The target is citrate lyase subunit beta (citryl-CoA lyase) from Burkholderiales.

Target sequence: MTHPRDVLLGAAMAAPLPVCDHYCGVEARMVKSLALQAELSQEFGTCVFDVTLDCEDGAPVGAEKNHALMVLELVNSAQEAIKSIANEPLSRVAVRVHPVDHLAFEQDVEIIVGGAAQALCHVMIPKVDSVADVERALSAIDAATHRSPRQRWILCLHMVG

Starting nanobody, numbered sequentially: QVQLQESGGGLVQAGGSLRLSCTVSGRTSLLSANGWFRQAAGKGREFVAAMRRLPPRTYHTDSVKGRFTISKDSAKNTMYLQMNSLKPEDTAVYYCAHGDDPDDVYSPSSYINWGQGTQVTVSS

Modelled complex:
């Protein structure tokens, strides 16, 4: 019988892109998932799962800015810790921002994507309902990263069912 | 295997300042913390300050708040303790310490690796 950990790790051994993603909405779990990712990346020589730091369900109502600032701090701190080990990133950290129609959407993008453009592996946009939603997200990302352009972005979309 | 080396101790007059350094080598977890402890003659090791690695949260004992500041230079793998407004009661051997995931950052028993210590003497 295959252990769940063995299934998770086995898939990542052959591929450069992890097949599993850890969503973390609270700081303590974010720190633990980032530490585990770094430990396994060093053990296996490649990153074996994504960590997605969550604003949508994770941010307390009324504290969205402070949550975004904490997420930014963690993304940059984790990347700094990994840089001392290798030239190539052994860290795959992403963010899930609030939906495009949420009052905190543009603030999330400006703070986190704008502040960590080179560190994020992708941006998750939840509750996408239309092409216009995608266009709004791309426009916000372009605006936030104008001073720190990235050659390409990977957007992950969670479509409304 | 984590190794720690302190430097920067010495003799200073009351009201003066010193900056202690702790160079940390070896593989460390992102869950870890580094701390400064001190031991005066005839006493046990007393917590002074600590910093967790991720994110870099800092902790200070009440008697040094406002006078001592813990900080870090990640590029040099070095932790600092800036000690200002020194008092004779700050006289002690100062130790740098490392814990992999210390339950209680204030307790010496939560730390696994220790430096050799550096003497700080504050004269009247």
């Amino acid at each position: 019988m295959t252990h769940p950990r063995d299934v998770l790790l086995g898939a990542a051994m052959a591929a450069p892109l992890p097949v599993c993603d850890h969503y973390c909405g609270v700081e303590a779990r974010m720190v633990k998932s980032l530490a585990l990712q770094a430990e396994l990346s060093q053990e296996f020589g490649t990153c074996v799962f994504d960590v997605t730091l969550d604003c949508e369900d994770g941010a307390p109502v009324g504290a969205e800015k402070n949550h975004a600032l904490m997420v930014l701090e963690l993304v940059n701190s984790a990347q700094e810790a990994i840089k001392s080990i290798a030239n190539e990133p052994l860290s795959r950290v992403a963010v899930r921002v609030h939906p495009v129609d949420h009052l905190a959407f543009e603030q999330d993008v400006e703070i986190i994507v704008g502040g960590a453009a080179q560190a994020l592996c992708h941006v998750m946009i939840p509750k996408v309902d239309s092409v216009a939603d995608v266009e709004r997200a791309l426009s916000a990302i372009d605006a936030a990263t104008h001073r720190s352009p990235r050659q390409r972005w990977i957007l992950c979309l969670h479509m409304v069912g | 295997q984590v190794q720690l080396q302190e430097s920067g101790g010495g003799l200073v007059q009351a009201g003066g300042s010193l900056r202690l350094s702790c160079t940390v080598s070896g593989r460390t977890s992102l869950l870890s913390a580094n701390g400064w402890f001190r031991q005066a003659a005839g006493k046990g090791r007393e917590f002074v300050a600590a910093m967790r690695r991720l994110p870099p949260r800092t902790y200070h004992t009440d008697s040094v708040k406002g006078r001592f500041t813990i900080s870090k230079d990640s590029a040099k793998n070095t932790m600092y303790l800036q000690m200002n407004s020194l008092k004779p009661e700050d006289t002690a051997v100062y130790y740098c310490a490392h814990g992999d995931d210390p339950d209680d950052v204030y307790s010496p028993s939560s730390y696994i690796n220790w430096g050799q210590g550096t003497q700080v003497t504050v004269s009247s």

All structures and binding effects described here were computed, not measured.

## Trial 1

The modeled complex suggested that R27N/L31W/L54F greatly loosened binding relative to the starting design. In CDR1, Arg27 had grazed the target's Gln42, while Leu31 lay against its Val31, Lys32 and Ala35. In CDR2, Leu54 had covered the target's Val31, Leu34, Leu74, Ser77 and Ala78. The variant could not be placed reliably, but two bulky aromatics may have crowded these helical surfaces.

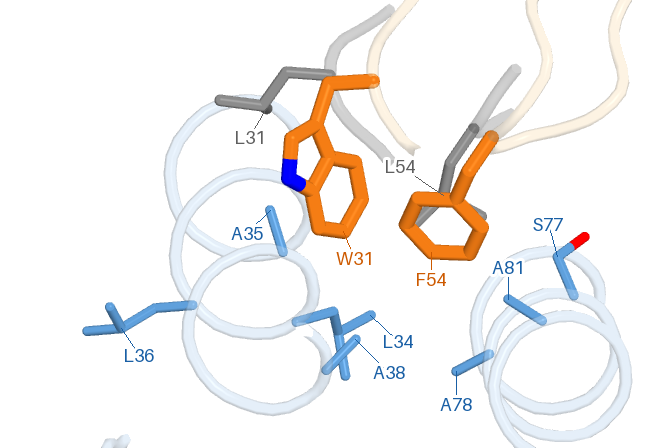
L54F and L31W near the target's Leu34, Ala35 and Ala78, with old side chains gray, new ones orange and target residues blue. The close-ups each come from a single predicted structure, whose polar contacts are dashed; the text follows the consensus of the predictions, so the two can differ.

## Trial 2

The predicted outcome of L30M/P55L was a large loss of binding. Leu30 in CDR1 had rested on the target's Ala35 and Ala38, and Pro55 in CDR2 on its Glu73 and Leu74. No trustworthy pose emerged. Both replacements were hydrophobic but more flexible, so shape and rigidity may have mattered.

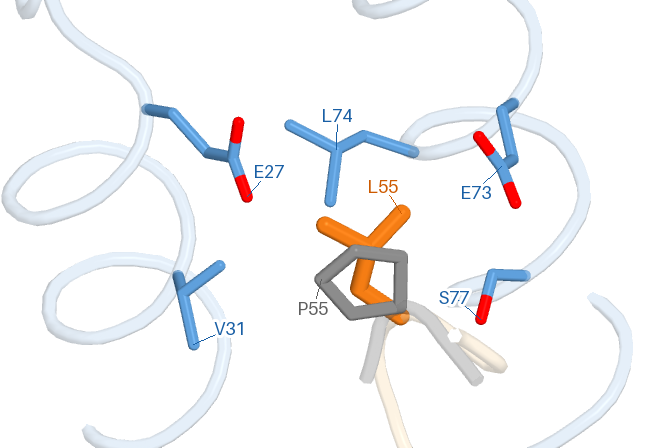
P55L beside the target's Val31, Glu73 and Leu74.

## Trial 3

For R27L/R53L, computed binding was sharply up, and this design became the incumbent. In CDR2, Arg53 had only skimmed the target's Ala81, whereas Leu53 packed against Ala81 and Ser84. Binder position 27 traded a glancing contact with Gln42 for equally light ones with Ser84 and Ile85. The binder's Pro56 also settled onto Ser77, although Leu31 lost Lys32 and Pro55 lost Glu73. Leucine plausibly suited these small, uncharged target residues better than arginine, though the two mutations shared the credit.

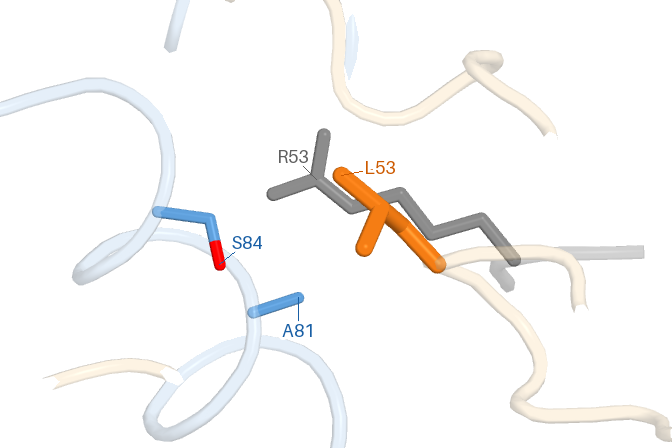
R53L against the target's Ala81 and Ser84.

## Trial 4

The model suggested that T28I/L53R bound much more loosely than the incumbent. Thr28 in CDR1 had brushed the target's Glu39, Gln42 and Ile85, but isoleucine kept no steady contact. The restored Arg53 hydrogen-bonded to the target's Ser84 in place of leucine's packing on Ala81 and Ser84. One polar bond may have been poor compensation for that nonpolar fit.

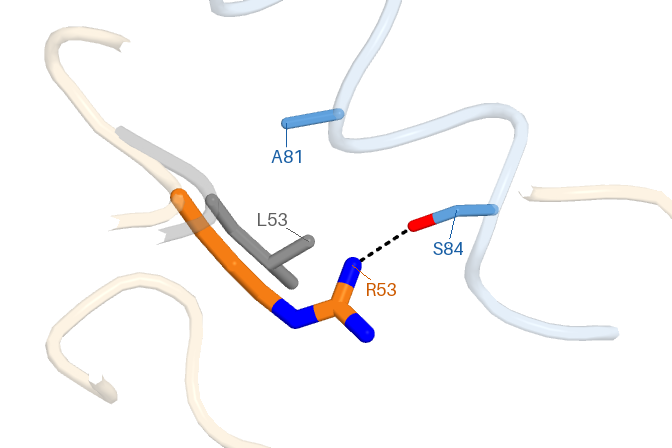
L53R beside the target's Ala81 and Ser84.

## Trial 5

L27P/R57W resulted in a large predicted loss of binding. Leu27 had lightly touched the target's Ser84 and Ile85, and Arg57 in CDR2 had formed a salt bridge with its Glu27. Proline restricts the backbone and tryptophan cannot pair charges, but with the pose uncertain, neither could be singled out.

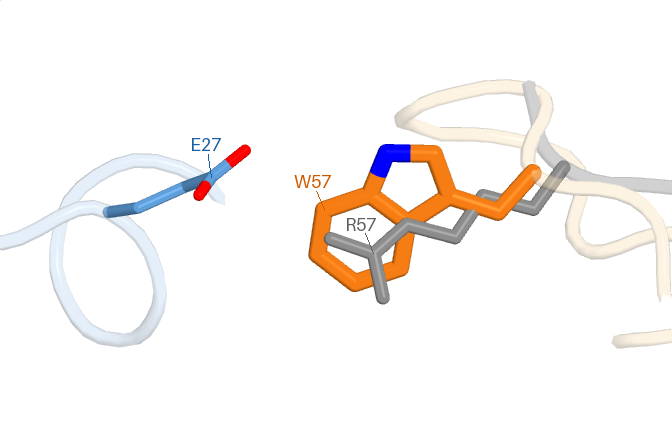
R57W near the target's Glu27.

## Trial 6

With R52K/R57L/G99A, predicted binding went up, making this the new incumbent. Neither position 52 in CDR2 nor position 99 in CDR3 contacted the target steadily, before or after. Leu57 gave up the salt bridge to the target's Glu27 and found no lasting partner, so that bridge was apparently dispensable.

The gains lay elsewhere. The binder's Leu27 formed a backbone-to-backbone hydrogen bond with the target's Ala86, Leu30 reached Ile82, and framework Lys72 hydrogen-bonded to Ser84, while framework Ser74 stopped packing on Glu80. I would infer a small reseating of the nanobody, which could not be assigned to any one mutation.

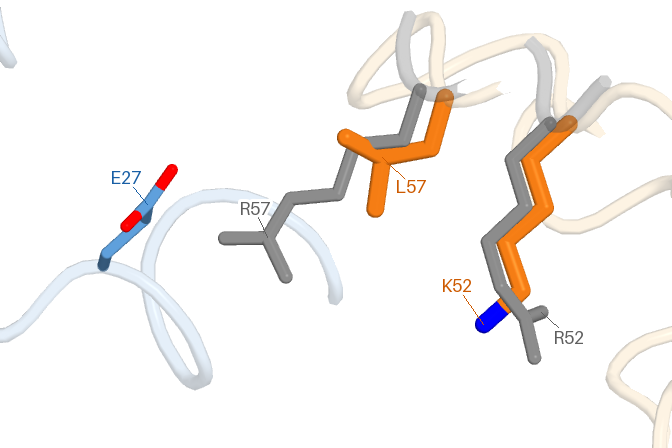
R57L and R52K, shown with the target's Glu27.

## Trial 7

Modeling indicated that L27R/L53V/P56N loosened binding substantially. Arg27 made a salt bridge with the target's Glu39 in place of the backbone bond to Ala86. The shorter Val53 only grazed Ser77 and Ala81, where leucine had packed on Ser84. In CDR2, Asn56 replaced proline's packing on Ser77 with a hydrogen bond involving the backbone.

The binder's Leu31 picked up the target's Val31 and Pro55 shifted from Val31 to Leu74, but Leu30 lost Leu34 and Ile82. The new polar bonds apparently did not repay the disturbed packing.

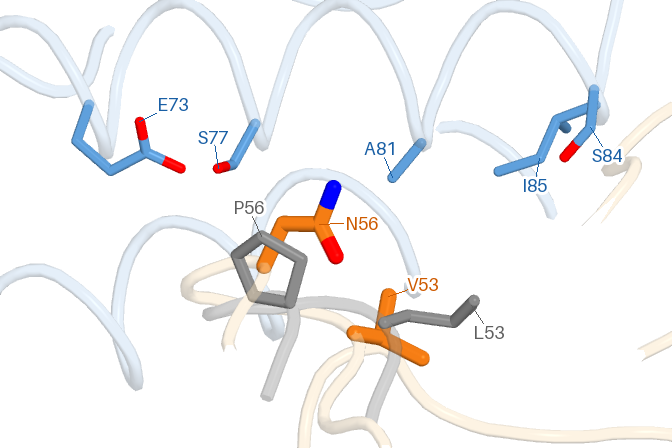
P56N and L53V along the target's Ser77, Ala81 and Ser84.

## Trial 8

The computed outcome of G26R/S29D/P55R was a steep drop in binding. In CDR1, Gly26 and Ser29 had just reached the target's Ala86 and Ile85, respectively, while Pro55 in CDR2 sat on its Val31. The variant had no dependable pose. Three charges beside nonpolar residues would probably have been costly to strip of water.

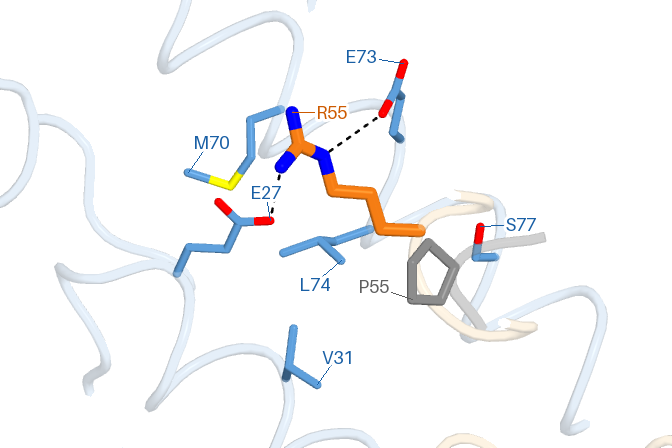
P55R near the target's Glu27, Val31 and Leu74.

## Trial 9

For S29G/L53R, predicted binding was far down. Ser29 had made only a marginal contact with the target's Ile85, and Leu53 had packed on its Ser84. The new arrangement was unresolved. Glycine may have slackened CDR1, while the arginine fitted the pattern of trials 3 and 4, where designs with Leu53 also fared better.

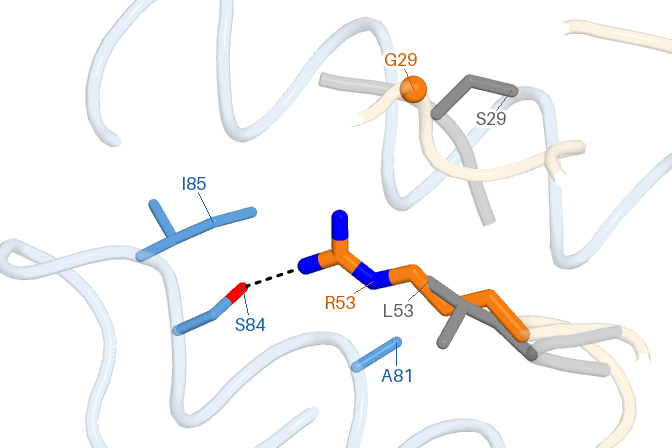
L53R and S29G near the target's Ala81, Ser84 and Ile85.

## Trial 10

The prediction was that T28I/P55V/D101T greatly weakened binding. Thr28 had skirted the target's Gln42 and Ile85, Pro55 had lain on its Val31, and Asp101 in CDR3 had formed a salt bridge with its Lys32. No clear pose was found. Losing both a charge pair and proline's backbone restraint offered a possible explanation.

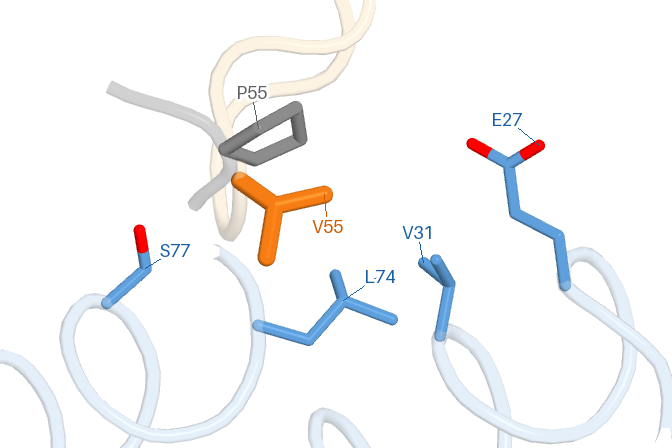
P55V beside the target's Val31 and Leu74.

## Trial 11

The result of L30I/S110G was a predicted loss of binding. Ile30 touched the same target residues as leucine had: Leu34, Ala35, Ala38, Ala81, Ile82 and Ile85. Position 110 in CDR3 had no steady contact in either form. However, the backbone bond between the binder's Leu27 and the target's Ala86 disappeared. Isoleucine's branching close to the backbone may have nudged CDR1, although an indirect effect of the glycine remained possible.

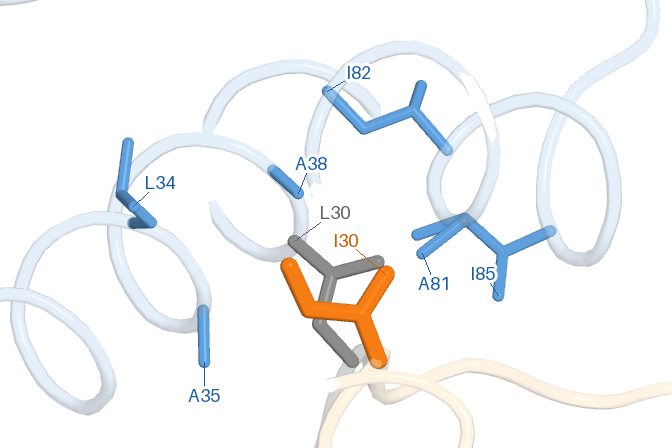
L30I among the target's Leu34, Ala35, Ala38, Ala81, Ile82 and Ile85.

## Trial 12

With L27Y/L31K/L54V, modeled binding fell heavily. Leu27 had supplied the backbone bond to the target's Ala86, Leu31 had rested on Ala35, and Leu54 had spanned the patch around Leu34 and Leu74. The variant's placement was uncertain. Lysine might have been repelled by the target's Lys32, and valine may have been too short for the patch. Together with trial 1, this hinted that position 54 needed leucine's particular shape.

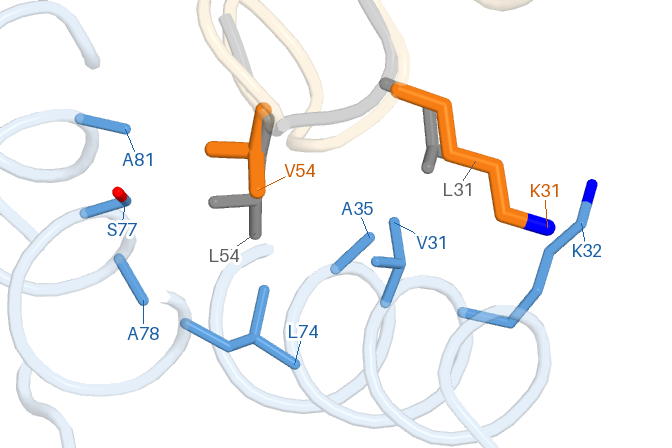
L54V and L31K laid onto the incumbent's pose, near the target's Val31, Lys32, Ala35 and Leu74.

## Trial 13

The modeled complex suggested that L53V/P56N loosened binding considerably. Val53 again swapped packing on the target's Ser84 for faint contacts with Ser77 and Ala81. Asn56 kept proline's packing on Ser77 and added a backbone hydrogen bond, and the binder's Ser74 came to pack on Ser84.

Yet Leu30 again lost the target's Leu34 and Ile82, and Leu27 lost its bond to Ala86. These two CDR2 mutations were thus enough to unsettle CDR1 without the L27R of trial 7.

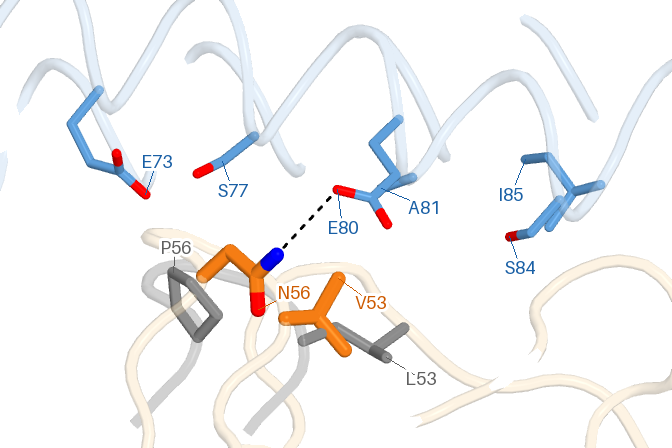
P56N and L53V beside the target's Ser77, Glu80, Ala81 and Ser84.

## Trial 14

The expected outcome of T28I/D101W was a large loss of binding. As in trial 10, the variant lacked both Thr28, which had grazed the target's Gln42 and Ile85, and the acid that had paired with its Lys32. It yielded no credible pose. The salt bridge may have mattered, but Asp101 was never changed without T28I, which appeared only in weaker designs.

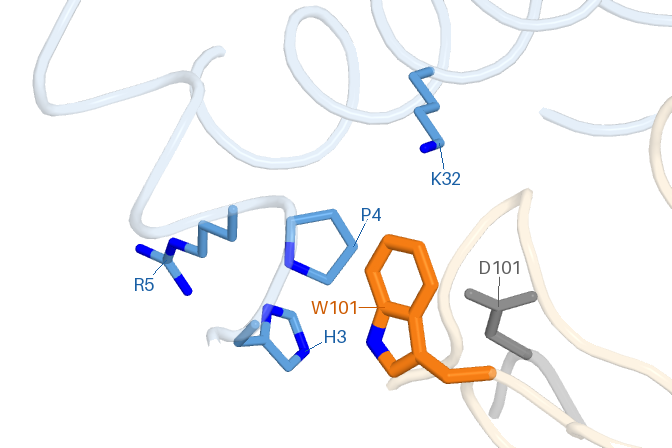
D101W near the target's Lys32, His3, Pro4 and Arg5.

## Trial 15

For L27N/L30I/L31E, computed binding was sharply down. All three CDR1 leucines had engaged the target: Leu27 through its backbone at Ala86, Leu30 between the helices, and Leu31 on Ala35. The complex could not be modeled with confidence. Two polar replacements probably suited this largely nonpolar surface poorly, even with the target's Lys32 as a potential partner for glutamate.

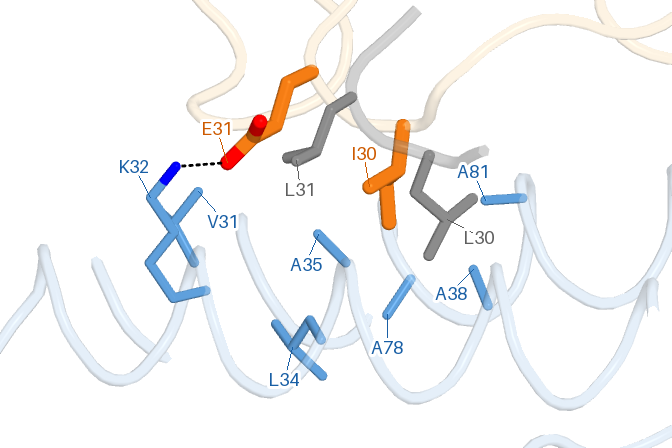
L30I and L31E near the target's Lys32, Leu34, Ala35 and Ala38.

## What the target wants

The best design came from trial 6 and carried R27L/R52K/R53L/R57L/G99A. It had a confidently modeled interface and was predicted to bind far better than the start.

Final sequence: QVQLQESGGGLVQAGGSLRLSCTVSGLTSLLSANGWFRQAAGKGREFVAAMKLLPPLTYHTDSVKGRFTISKDSAKNTMYLQMNSLKPEDTAVYYCAHADDPDDVYSPSSYINWGQGTQVTVSS

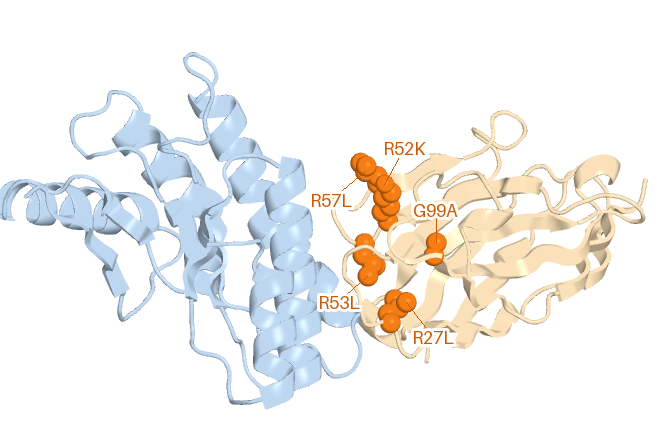
The final complex, with the target pale blue, the binder pale orange and side chains that differ from the start as orange spheres.

The predictions favored medium-sized nonpolar side chains against two helical stretches of the target. The binder's Leu30 and Leu54 carried the broadest packing, the first around Ala38 and Ile82, the second around Val31 and Leu74. Leu31 covered Ala35, Leu53 met Ser84, and Pro55 and Pro56 lay on Val31 and Ser77, probably also stiffening CDR2.

The favored polar contacts ran from the binder's Leu27 backbone to the target's Ala86, from framework Lys72 and Ser74 to Ser84, and from Asp101 to Lys32. The bridge from Arg57 to the target's Glu27 was expendable.

The predictions argued against arginine or valine at binder position 53, resizing Leu54, replacing either proline, isoleucine at position 28, and charges on the nonpolar patches. Every mutation came with others, so these preferences remain inferences, but added polar bonds did not rescue any design that gave up packing at position 53.